Biochemist: The target is tRNA threonylcarbamoyladenosine biosynthesis protein TsaE from Myxococcia.

Target sequence: MESRTWPYVIFCYTVSSPRSVRNHMDRGSENKPVVLAESAEDMRSLGERLGQALRIGDVVALSGPLGSGKTTFVQGLARGLGVPPDRHVASPSFALVNEHPGRRPFVHVDFYRIRSFAELPELGLEEAFDFSVTAIEWAERFPEALPEDHLHITVVAEDSGRRHLHLHGTGPRGRAMAAELDPRP

Starting minibinder: MNKYRRYSREEIIEYFVGRMEHQARVFRSKMRKARSPEKRRQIVAEYRRRMRRIIIKFREALQ

Computed backbone of the complex, before any changes:
Amino acid sequence: MESRTWPYVIFCYTVSSPRSVRNHMDRGSENKPVVLAESAEDMRSLGERLGQALRIGDVVALSGPLGSGKTTFVQGLARGLGVPPDRHVASPSFALVNEHPGRRPFVHVDFYRIRSFAELPELGLEEAFDFSVTAIEWAERFPEALPEDHLHITVVAEDSGRRHLHLHGTGPRGRAMAAELDPRP
Amino acid sequence: MNKYRRYSREEIIEYFVGRMEHQARVFRSKMRKARSPEKRRQIVAEYRRRMRRIIIKFREALQ
Repeated sequence: MESRTWPYVIFCYTVSSPRSVRNHMDRGSENKPVVLAESAEDMRSLGERLGQALRIGDVVALSGPLGSGKTTFVQGLARGLGVPPDRHVASPSFALVNEHPGRRPFVHVDFYRIRSFAELPELGLEEAFDFSVTAIEWAERFPEALPEDHLHITVVAEDSGRRHLHLHGTGPRGRAMAAELDPRP
Repeated sequence: MNKYRRYSREEIIEYFVGRMEHQARVFRSKMRKARSPEKRRQIVAEYRRRMRRIIIKFREALQ
């Protein structure tokens, strides 16, 4: 069950976030829920919690640099959706789309290798959105392909190696999905 | 605001025509396999809903 090779031409001199400067100039509450993950298993546990609450039609978009933990989070989603544990869940970057059995059909999409906007129709996203739970990695490459109602998670690494998950829920389902991960206020 | 504005008109046309062509292929495949008038009506209704949405977004993208 080997994943396909990871082709990439990424300029991964990502700006590791400079040390987070807390902005004490309070310009109103830009209250984006932020969740911390201390480890890969934390990422999987957060994904599992969300996966248990997902419904057909839900879309989870993931952004962040290579190695940030997007696929690890998706492994958690799959676990929460009941994808069998012997099923290998790896980024579909070369295959573009992977489908998984579970309590709900689960489709895992990766926009990384898509070369042009005109290639998107071949992925069958309308079908995925109608009949499955969908996770999309590298979603920032084509935000136009996302439904209006979705959850977008941006993964940002701290200098410490911890990950911040910035949650942006759009629409009623997107906000409900964000609430599953956000510790209360 | 036009969320497709970073693309040329030609890219927008190619994308939306591509979506319509994909849906036509799905429609023909499902109709070939359908065995009852009820199933065929469902397939037609699904196709019409998807195509209507695509056309509305296509018009918006070209404004």

Structural biologist: All structures and binding effects discussed here are computed predictions, not measurements.

Biochemist: What is the expected binding outcome of H22M/R35S/K39M in the binder?

Structural biologist: Probably improved binding, so this becomes the working design. On helix 1, H22 touches target G124 and hydrogen-bonds to target E127. Methionine gives up that bond and lies against target E122 and G124. The binder shifts, its Q23 losing a hydrogen bond to target E127 while its K30 gains a salt bridge there. Binder positions 35 and 39 make no lasting contact, so M22 is the likeliest contributor, though it is not isolated.

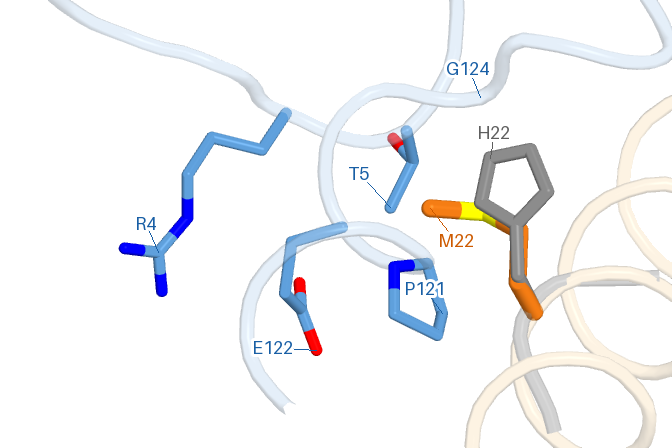
H22M near target P121, E122 and G124, with the old side chain gray, the new one orange and target residues blue. In every panel, a dashed line is a polar contact in that particular model; some don't hold up in repeat predictions, and the text doesn't count them.

Biochemist: Would you rate Y4F/R6Y/Y15F as positive, negative or null for affinity?

Structural biologist: Strongly negative, most likely, and the binder can no longer be placed reliably. In its N-terminal loop, R6 forms a salt bridge with target E144 and hydrogen-bonds to the backbone of target R141. Tyrosine cannot supply that charge. Binder Y4 and Y15, both against target F117, keep their rings but lose their hydroxyls, which may also matter.

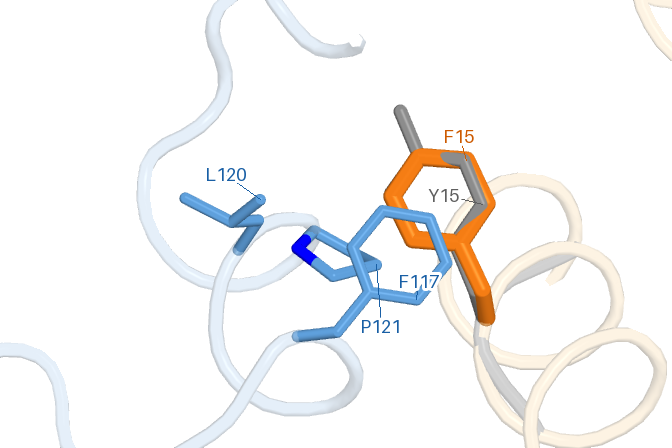
Y15F beside target F117, L120 and P121.

Biochemist: Could Y4E/R19F/R50K weaken the interaction?

Structural biologist: Yes, it likely weakens it greatly, leaving no dependable binding geometry. Y4E puts an acid where a ring met target F117 and E144, inviting repulsion. R19F removes helix 1's salt bridge to target E126. On helix 2, R50K keeps the charge that pairs with target E127 and D130, but loses arginine's broad hydrogen-bonding group.

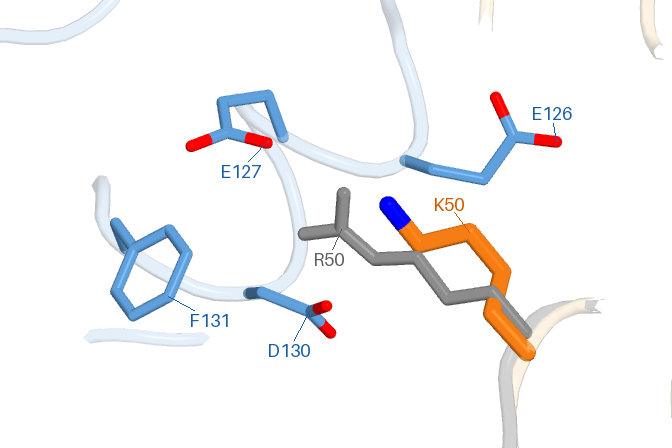
R50K with target E126, E127, D130 and F131.

Biochemist: Does E14A/R28K/Q42F weaken binding?

Structural biologist: No, it is predicted to strengthen it, and all three replacements join the working design. Q42 on helix 2 has no stable partner, whereas phenylalanine rests against target F94, plausibly burying nonpolar surface. On helix 1, position 14 only grazes target A118 before and after, and position 28 stays out of contact.

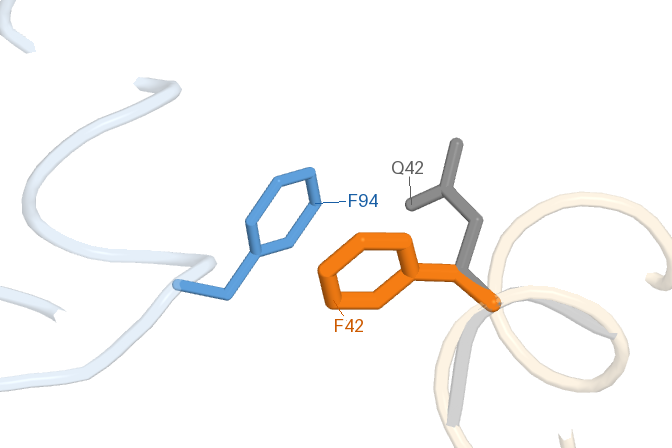
Q42F beside target F94.

Biochemist: Is the Y7K/V26I/K30Y variant predicted to strengthen or weaken binding?

Structural biologist: Predicted to weaken it sharply. In the loop, K7 still touches target F117 and E144, exchanging tyrosine's hydrogen bond to E144 for a salt bridge. But the binder shifts, and its R6 loses target R141 and E144. On helix 1, I26 loses a faint contact with target E127, and Y30 trades a salt bridge there for a brush with target W6. New contacts, including binder Y15 with target E126, apparently cannot compensate.

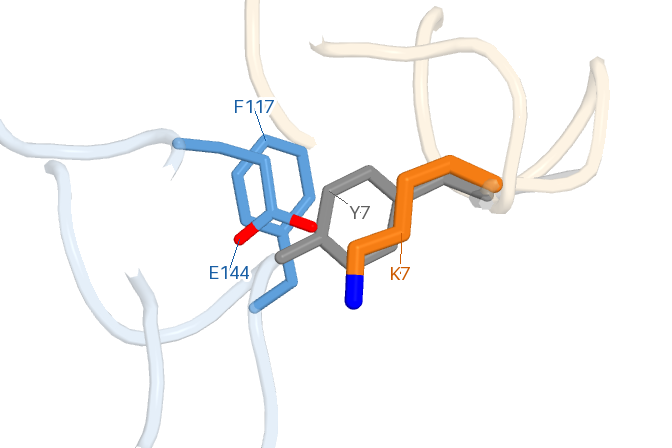
Y7K with target F117 and E144.

Biochemist: What outcome do you expect from R6E/Y7K/R50Y?

Structural biologist: Probably much diminished binding, with no trustworthy placement. R6E reverses the charge facing target E144, Y7K removes a ring from target F117, and R50Y forfeits the salt bridges to target E127 and D130. Losing both arginines seems a poor match for such an acidic surface, even with an added lysine.

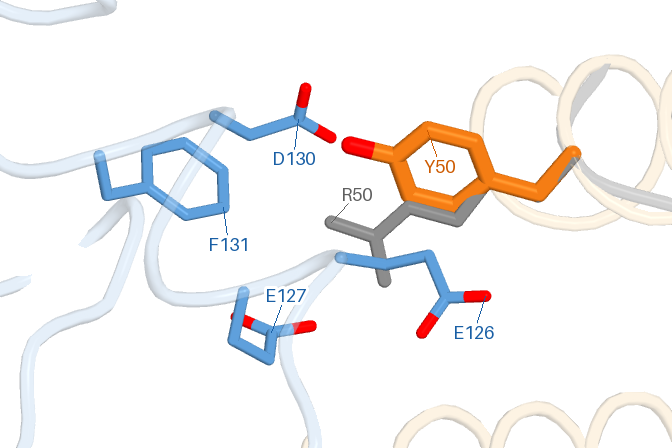
R50Y near target E126, E127, D130 and F131.

Biochemist: Rate P37G/E46Y/K57E as positive, negative or null for affinity.

Structural biologist: Positive, most likely, and these helix 2 replacements are carried forward. Binder E46 sits near the like charges of target E127 and D130. Tyrosine presumably relieves that repulsion, and it hydrogen-bonds to D130 while keeping contact with target F131. Binder Y47 and R50 also gain hydrogen bonds, to target E127 and the E126 backbone respectively. Against that, K57E loses a salt bridge to target E148, and binder R49 loses its bridge to D130. Position 37 stays off the interface.

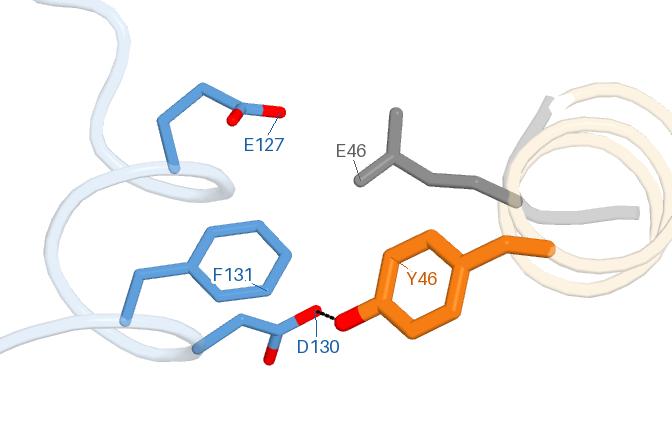
E46Y with target E127, D130 and F131.

Biochemist: Could G18A/R50A/R53K weaken the interaction?

Structural biologist: Yes, it likely weakens it severely. Alanine at 50 loses all of arginine's contacts with target E126, E127 and D130, the most plausible cause. Binder K30 also loses its salt bridge to E127, and K53 drops a marginal contact with D130. On helix 1, A18 meets target P121 more fully than glycine does, apparently without making up the loss.

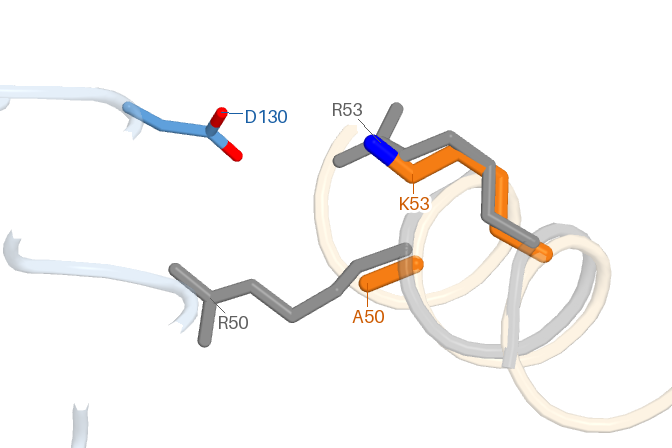
R50A/R53K near target D130.

Biochemist: Does R49N/I55T/I56R weaken binding?

Structural biologist: No, predicted binding looks about the same. These helix 2 positions make no persistent target contact before or after, which may explain why such different side chains are tolerated. The working design stays as it is.

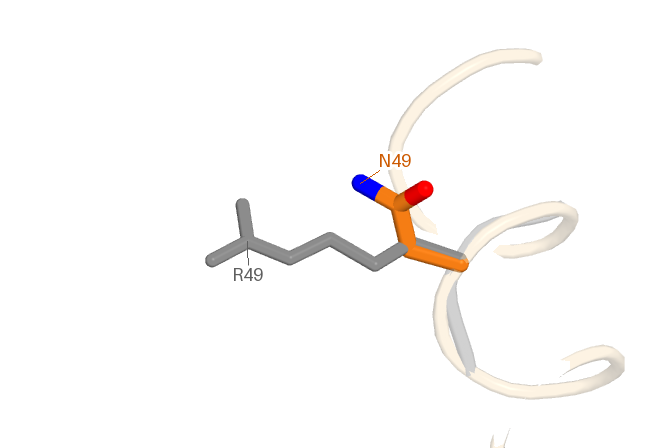
R49N, with no target residue close enough to be drawn.

Biochemist: Is R6F/Y7I/Y15L predicted to strengthen or weaken binding?

Structural biologist: To weaken it greatly, with the binder's position left uncertain. F6 cannot form the salt bridge to target E144, nor can I7 supply tyrosine's hydrogen bond there. L15 offers a smaller, branched surface where a ring covered target F117, L120 and P121. Hydrophobicity alone seems insufficient for this patch.

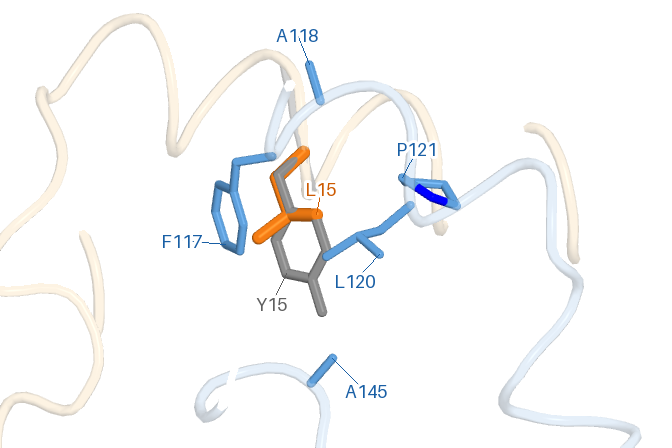
Y15L beside target F117, L120 and P121.

Biochemist: What is the expected outcome of Y7N/A14L/R53H?

Structural biologist: Probably far weaker binding, and no convincing complex emerges. Asparagine can hydrogen-bond, but is likely too short to span target F117 and E144 as binder Y7 does. Binder A14 and R53 only skim target A118 and D130 respectively, though added bulk at 14 or lost charge at 53 could contribute.

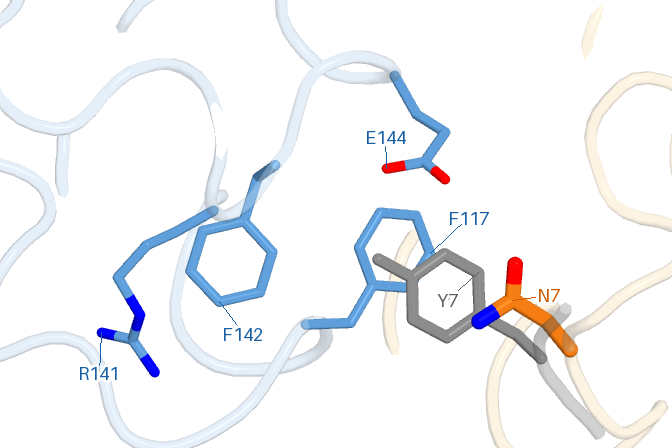
Y7N with target F117, R141, F142 and E144.

Biochemist: Is G18S/M22L/Q23H positive, negative or null for affinity?

Structural biologist: Very negative, most likely, with no reliable arrangement to inspect. Along helix 1, G18 lies just within reach of target P121, M22 leans on target E122, and Q23 hydrogen-bonds to target E126. Added bulk, branching and a rigid ring might fit this face poorly, but the contacts do not settle the cause.

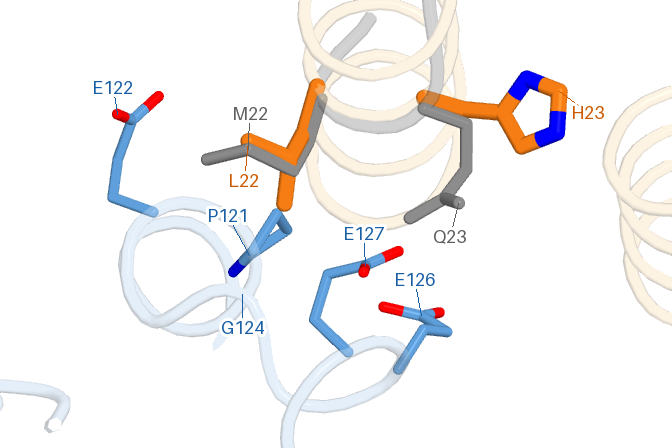
M22L/Q23H near target E122, G124, E126 and E127.

Biochemist: Could Y15E/G18Y/Y46I weaken the interaction?

Structural biologist: Yes, it likely weakens it a great deal, and the binding mode becomes unclear. Y15E puts a charge against nonpolar target F117, L120 and P121. G18Y may crowd that same proline, while Y46I removes the hydrogen bond to target D130.

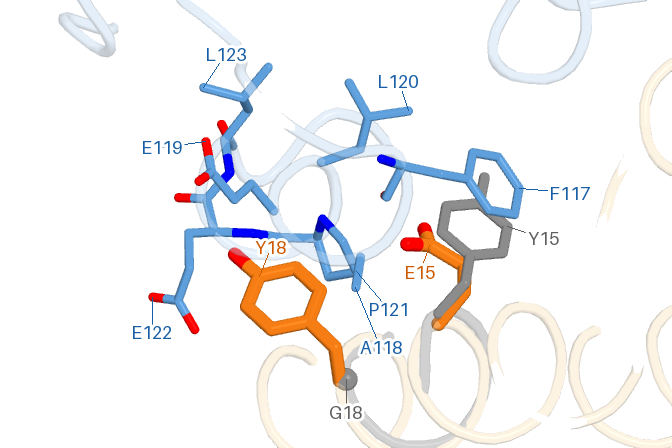
Y15E/G18Y with target F117, L120, P121 and E122.

Biochemist: Does Y4F/R6Y/Q23T weaken binding?

Structural biologist: Yes, the predicted loss is large, and the binder shifts. F4 keeps target F117 but loses E144, while Y6 retains neither of arginine's partners, target R141 and E144. The shorter T23 loses the hydrogen bond to target E126 and hardly reaches it. Y4F/R6Y has now fared badly with different companions, which casts suspicion on the pair without separating them.

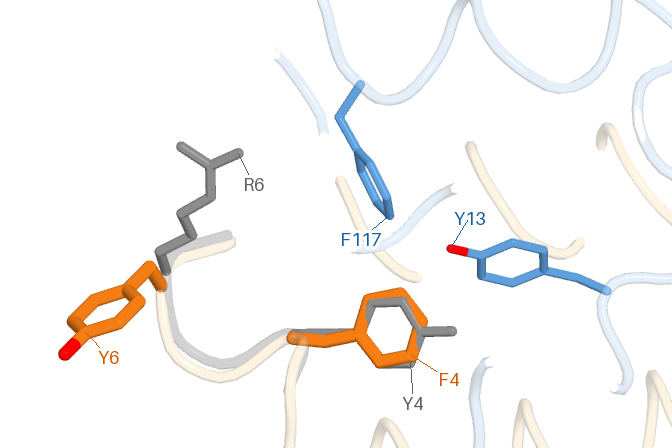
Y4F/R6Y near target Y13 and F117.

Biochemist: Is Y4Q/R6L/R19M predicted to strengthen or weaken binding?

Structural biologist: Predicted to weaken it substantially, with no well-defined placement. Q4 lacks the ring that met target F117. Leucine and methionine can mimic arginine's nonpolar stem, but cannot make its salt bridges to target E144 and E126, again suggesting that charge pairing matters.

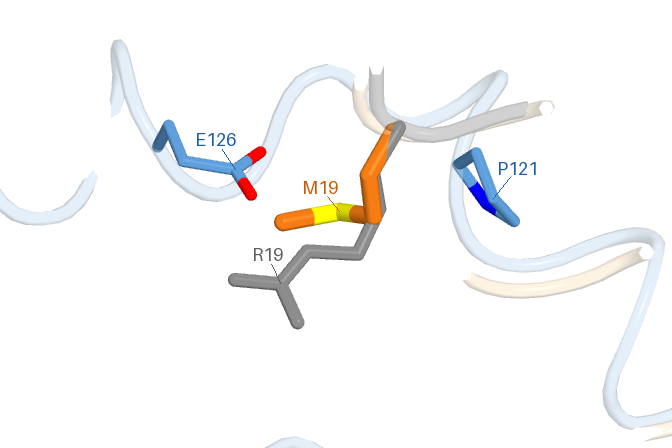
R19M beside target P121 and E126.

Biochemist: What binding outcome is expected for R6I/Y46N/I54M?

Structural biologist: Probably greatly diminished binding, without a credible docked position. I6 cannot reproduce arginine's polar bonds to target R141 and E144. N46 is probably too small to bond with target D130 while covering F131. Binder I54, on helix 2, only brushes target E126, so its role is unclear.

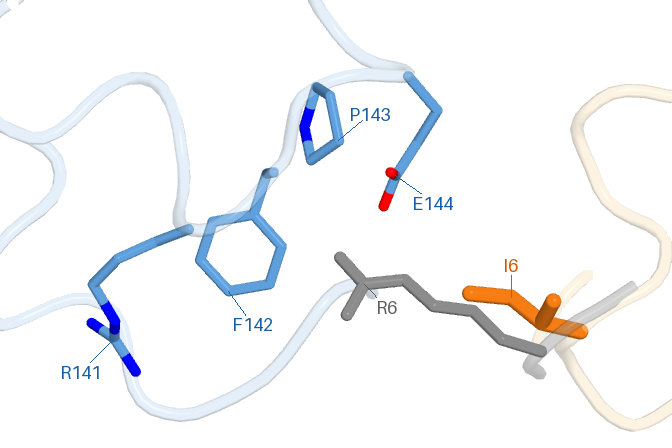
R6I with target R141, F142, P143 and E144.

Biochemist: Which design is best overall?

Structural biologist: The working design carrying E14A/H22M/R28K/R35S/P37G/K39M/Q42F/E46Y/K57E. Its predicted binding is far better than the starting design's, and its interface is modelled with confidence.

Final sequence: MNKYRRYSREEIIAYFVGRMEMQARVFKSKMRKASSGEMRRFIVAYYRRRMRRIIIEFREALQ

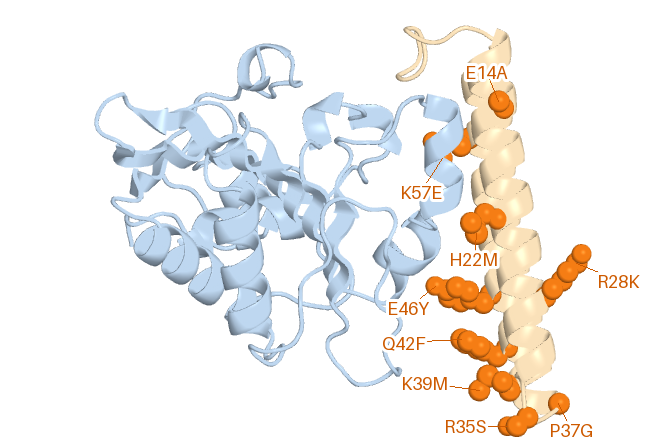
The final complex, with the target pale blue, the binder pale orange and side chains that differ from the start as orange spheres.

Biochemist: What does this target want from a binder?

Structural biologist: The predictions favor aromatic rings on its nonpolar patches, with positive charges and hydrogen-bond donors facing its acids. Since the replacements come in groups, individual preferences remain inferences.

In the binder's loop, they favor Y4 and Y7 against target F117 and E144, and R6 joining E144 and the target R141 backbone. On helix 1, Y15 covers target F117, L120 and P121, with a small residue nearby at 18. Flexible M22 and basic R25 meet target E122, R19 and Q23 engage target E126, and V26 and K30 meet target E127.

On helix 2, they favor Y46 at target D130 and F131, Y47 at target E127, and R50 reaching across target E126, E127 and D130. Binder F42 is less certain, since its contact with target F94 is not among those of the final interface. Binder positions 49, 55 and 56 look tolerant.

The predictions argue against placing acids beside the target's acids, stripping the charge from binder positions 6, 19 or 50, and exchanging the interface tyrosines for nonaromatic side chains.